Changing a nanobody against a glutaredoxin domain

The target is a glutaredoxin domain-containing protein from Selenomonadaceae.

Target sequence: MVQVFSFDACPWCTKAKKYLDTKGVAYEVRDIEKDPAAYDELLRLTGEGSCPVIRADSGDYVRGFDRPAIDKLLGL

Starting nanobody, numbered sequentially along the chain: QLQLVESGGGLVQAGGSMRLSCAASRNSHIYDVGWHRQAPGKQRELVAKIEGRRTDYADSVKGRFTISRDNTKNTVYLQMNSLKVEDTAVYYCAAIRFFEEEPYWGQGTQVTVSS

Folding the sequences together gives this model.
């Protein structure tokens, strides 16, 4: 399942989730503020506490709300 | 590597104020940012941090420094008031890490407080 790493005070995270909703993509939200394990996983994955991060089932990911990169990642 | 860019430093008289900025690139927001400083011949020290909306400060700057986040500009600020000569240092912003890895340190911004 596609994962979106996010925190509440992240407007770009809101835009990314809205974009995926518009495209009909199912995803799980990984809230790094409420879930310490999600924050730890984000740091292991990217080396930084930057959100959003969109991760495909393959393990590949896009940092930030980069629409062309997200389209390529998810085959949209 | 995470890259944050510091700006806003310079020369200021004791008792004055200065605001430093920490900007991130990409369409993203940084959750966990700390302001650090290093004076000549001293160890780098954390002076303020922000985690989402929570803030914390070193005792030496409490009541004088304020860290804040402007999510519309994707910028973290350090407002420094009532500056003292001992605040003279290079100031850095960086993501705070849990796993003993050092943050990526940029070049920083020099703050010089003259008497």

All structures and outcomes here are computed predictions, not measurements.

The first variant, S28I with R97H, leaves the binder's predicted hold far looser than that of the starting design. S28, in CDR1, hydrogen-bonds to target S50, while R97, in CDR3, lies against target G47 and hydrogen-bonds to its backbone. Isoleucine lacks serine's hydroxyl and histidine lacks arginine's reach. Either loss could matter, but the variant has no reliable pose to inspect.

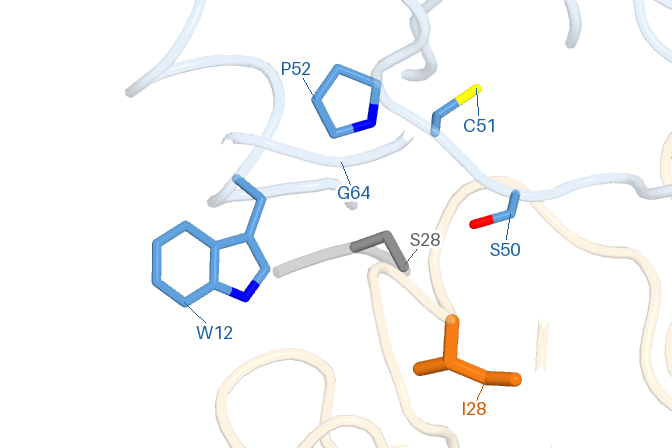
S28I overlaid on the earlier pose, with the old side chain gray, the new one orange, and target W12, S50, C51, P52 and G64 blue. Throughout, dashed lines are the polar contacts of just the one model drawn; the text counts only contacts that most of the models share.

S28F with F98L is predicted to bind far worse than the starting design. A large ring replaces the hydroxyl that meets target S50, and CDR3 gives up the ring that rests on target Y39 and L43. Crowding at position 28 is plausible, though the new contacts are uncertain.

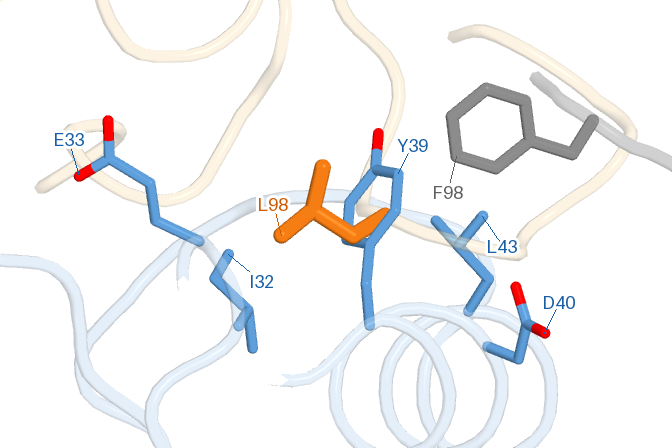
F98L overlaid on the earlier pose, near target Y39, D40 and L43.

Introduced together, S28L and I30V greatly impair modelled binding. Both original CDR1 residues touch target S50, so removing the hydrogen bond and shortening the isoleucine may weaken the same spot twice. The binder cannot be placed with confidence.

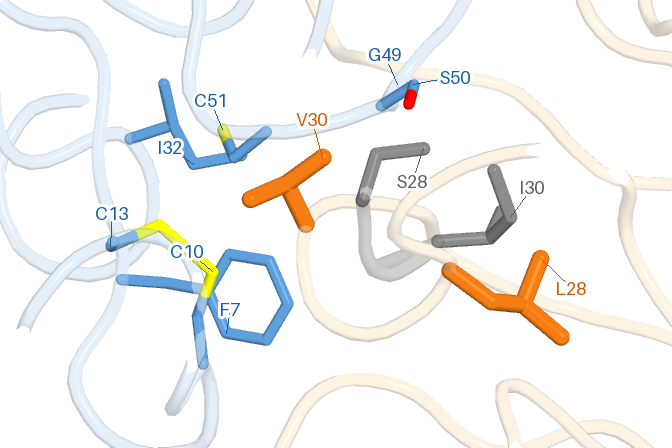
S28L and I30V on the earlier pose, near target F7, G49, S50 and C51.

I'd call I30F with F99Y a loser by a wide margin in predicted binding. I30 rests on target S50, and F99, in CDR3, on target D40 and L43. Both replacements are larger and may fit poorly, but no dependable structure emerges to show this.

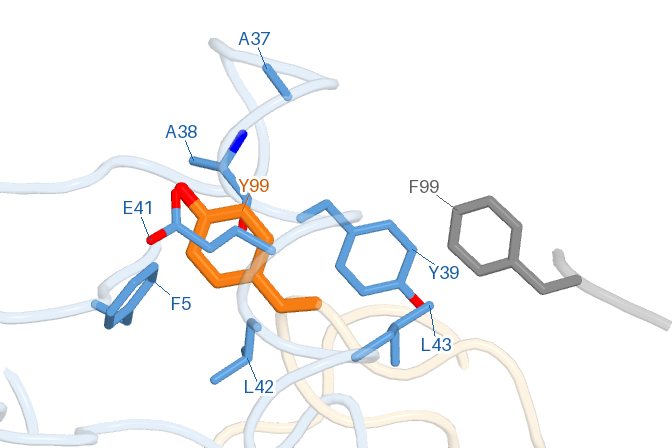
F99Y on the earlier pose, near target Y39, L42 and L43.

The variant with S28L and F99G falls far short of the starting design in the prediction, and its placement is unresolved. Glycine removes the ring that covers target D40 and L43 and may loosen CDR3. Leucine again removes the hydroxyl at position 28, a loss shared by several poor variants, though never tested alone.

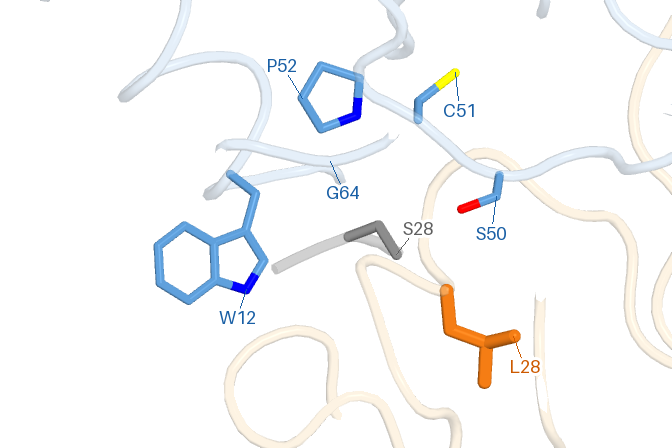
S28L on the earlier pose, near target W12, S50 and P52.

H29Y with F98L is predicted to enhance affinity. In CDR1, H29 lies against target F7, C10, P11 and W12. Tyrosine trades W12 for A9 and keeps the others, along with the backbone hydrogen bond to target C51. In CDR3, L98 touches target E48 instead of Y39 and L43. Binder R97 now lies against those helix residues and forms a salt bridge with target D40, while binder R26 gains packing against target R63.

A smaller residue at 98 may give R97 room to reach the helix, but the gain cannot be assigned to either change alone. Both are carried forward in the best design so far.

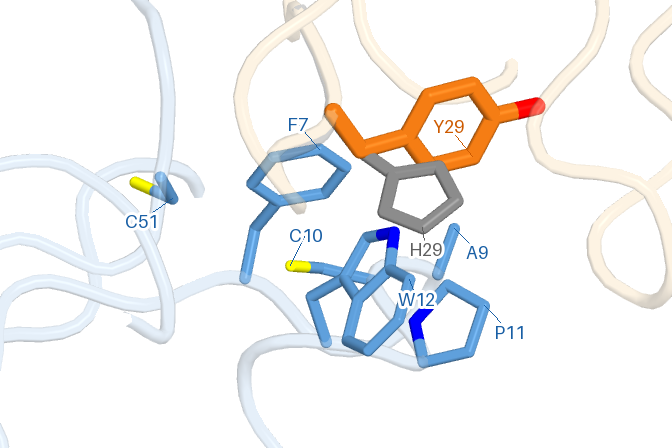
H29Y beside target F7, A9, C10, P11, W12 and C51.

S28R with Y31L leaves the predicted hold far looser than in the best design so far. Y31, in CDR1, spans target F7, I32, E33 and Y39, and its backbone hydrogen-bonds to that of target G49. Leucine probably cannot cover this patch as a flat aromatic ring does, and arginine brings bulk and charge to position 28. The variant's own contacts remain uncertain.

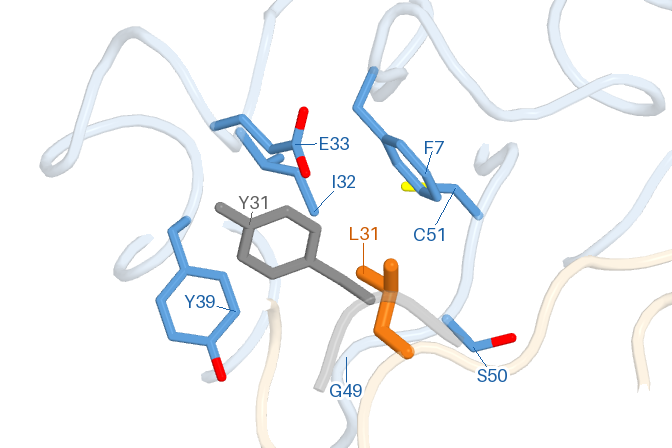
Y31L beside target F7, I32, E33 and Y39.

Versus the best design so far, R26Y with R97M is expected to bind far worse. R26, in CDR1, forms a salt bridge with target E48, as R97 does with target D40. Neutral replacements can form neither, which may outweigh any relief of the repulsion between R26 and target R63. No trustworthy pose is found.

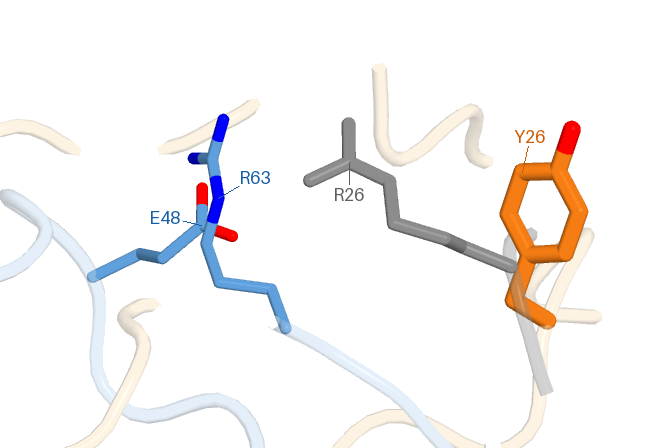
R26Y on the earlier pose, near target E48 and R63.

Introduced into this binder, Y29T and L98T greatly improve predicted binding. T29 keeps the packing against target F7 and C10 and the backbone hydrogen bond with C51, but lets go of A9 and P11. T98 only grazes target L43 and G47, where leucine rested on E48. Elsewhere, binder R53 in CDR2 takes over from framework residue N71 in touching target A9.

Both new side chains touch less of the target, so the contacts do not readily explain the gain. Compact threonines may let the loops settle more comfortably. Both changes are kept, and this variant becomes the best design so far.

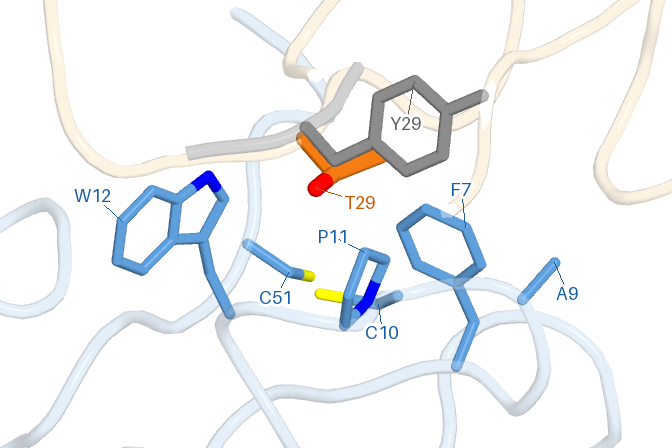
Y29T beside target F7, A9, C10, P11 and C51.

I'd call R26E with Y31R a heavy loser for modelled binding. By now R26 has no salt bridge with target E48 but still lies against the like-charged target R63, so glutamate looks attractive on charge alone. However, the variant also puts a flexible, charged arginine where Y31 meets a largely hydrophobic patch. With no reliable pose, any benefit at 26 cannot be separated from harm at 31.

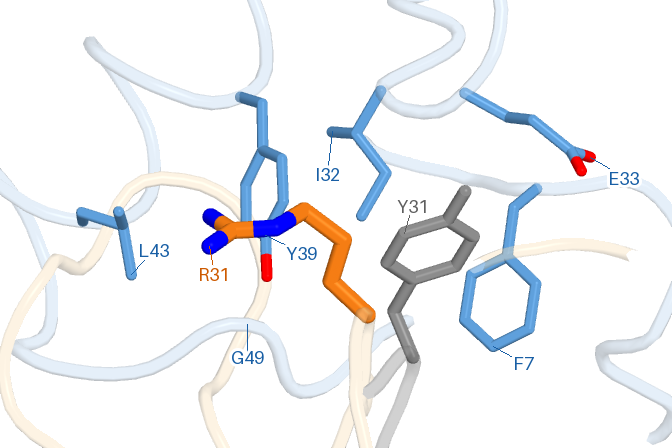
Y31R on the earlier pose, near target F7, I32, E33 and Y39.

With R26W and S28D, the binder is computed to perform far below the best design so far. S28 now only brushes target W12, S50, C51, P52 and G64, but light contact need not mean spare room. Aspartate might bury an unpaired charge there, and tryptophan might fit poorly beside target R63. Where the variant sits is unclear.

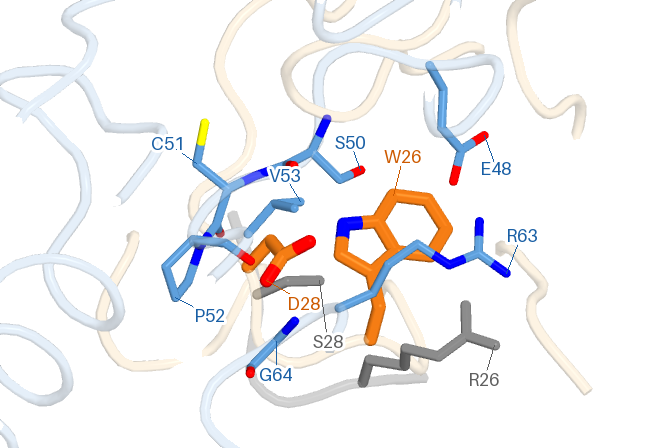
S28D and R26W on the earlier pose, near target E48, S50, P52 and R63.

I30L with D32A is predicted to reduce affinity sharply. I30 lightly touches target F7, G49 and S50, and D32, also in CDR1, hydrogen-bonds to target Y39. Neither replacement keeps a consistent contact. The binder shifts, so that its framework residue L2 leaves target E48 and its F99 leaves target L43 and R44. The original pair may therefore help position the whole interface.

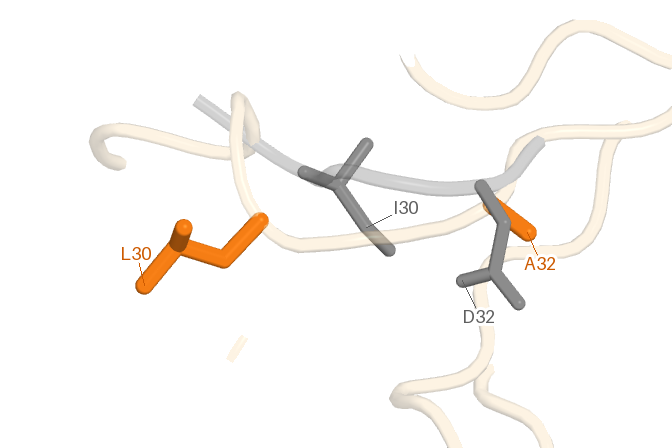
I30L and D32A, with the earlier binder overlaid on the new pose and no target residue close enough to draw.

G52A with T98L leaves the expected hold far looser than in the best design so far. G52, in CDR2, only skims target A9 and E33, and T98 is similarly peripheral, so lost contacts explain little, and the new pose is uncertain. Glycine may permit a backbone shape that alanine resists. Because the changes come together, the result does not show that restoring leucine is itself harmful.

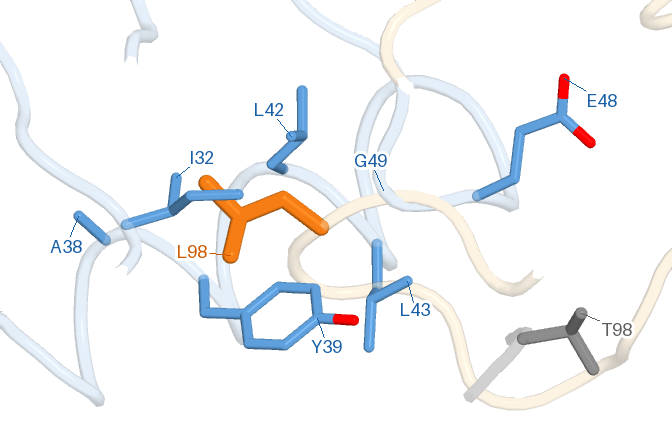
T98L on the earlier pose, near target Y39, L43 and E48.

N27D with G52K is predicted to bind far worse than the best design so far. N27, in CDR1, nestles against target W12 and F65 and hydrogen-bonds to the F65 backbone through both its own backbone and its side chain. Aspartate has a similar shape, but its charged side chain cannot donate a hydrogen bond. Lysine adds bulk at 52. Either could explain why no convincing pose appears.

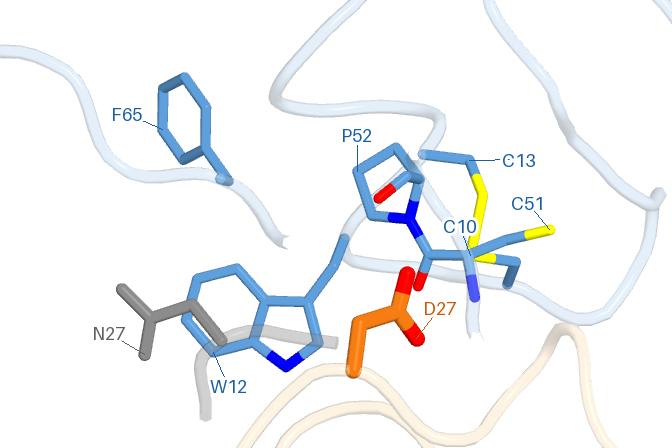
N27D on the earlier pose, near target W12, P52 and F65.

Introducing R97G and F99L severely impairs computed binding. Glycine erases the side chain that lies along target Y39 and L43 and pairs with D40. F99 covers target L43, R44 and G47 and shares a backbone hydrogen bond with G47. Leucine could keep that bond but offers less surface. CDR3 probably loses much of its grip on the helix, although the variant cannot be placed reliably.

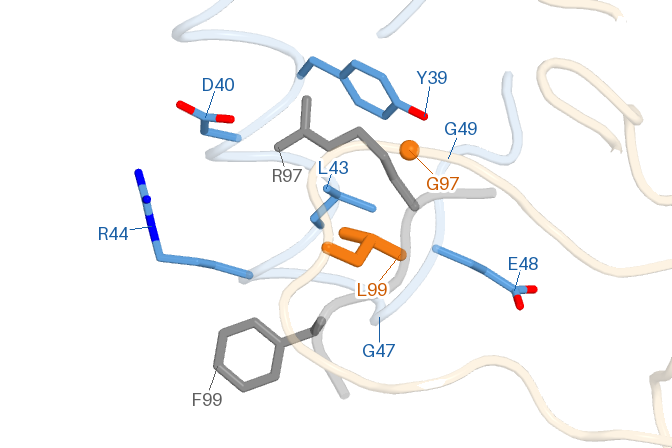
F99L and R97G on the earlier pose, near target Y39, D40, L43, R44 and G47.

I'd call T29S with Y31L a loser for predicted binding, again by a large margin. Serine lacks the methyl group that may help T29 fit against target F7 and C10, and leucine removes the Y31 ring from the adjoining patch. The pose is uncertain, but every variant that replaces Y31 fares badly, which suggests that the tyrosine matters.

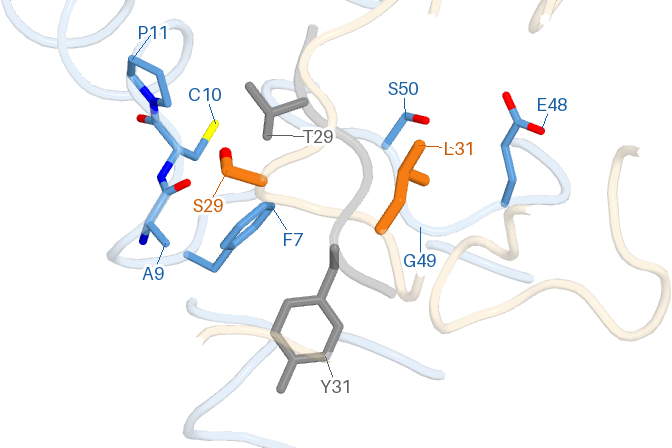
T29S and Y31L on the earlier pose, near target F7, C10 and G49.

The best design overall comes from the variant with Y29T and L98T. It differs from the start by H29T and F98T and is predicted to bind far better, with moderate confidence in the modelled interface.

Final sequence: QLQLVESGGGLVQAGGSMRLSCAASRNSTIYDVGWHRQAPGKQRELVAKIEGRRTDYADSVKGRFTISRDNTKNTVYLQMNSLKVEDTAVYYCAAIRTFEEEPYWGQGTQVTVSS

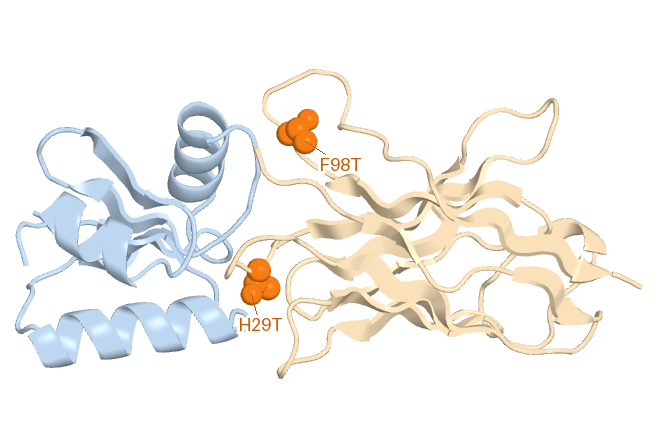
The final complex, with the target pale blue, the binder pale orange and the changed side chains, T29 and T98, as orange spheres.

The predictions favor a binder whose CDR1 forms backbone hydrogen bonds from positions 27, 29 and 31 to target F65, C51 and G49. The preferred side chains are an amide at 27 against target W12 and F65, a compact threonine at 29 against F7 and C10, an aromatic ring at 31 across F7, I32, E33 and Y39, and an aspartate at 32 to hydrogen-bond to Y39. In CDR3, they favor arginine at 97 to pair with target D40, a small threonine at 98, and phenylalanine at 99 over target L43 and R44.

They argue against bulk or charge at binder position 28, against replacing R26, I30 or G52, and against removing the rings at 31 and 99. Since all changes come in pairs, these preferences are inferences about individual positions, and the two threonines are best kept together.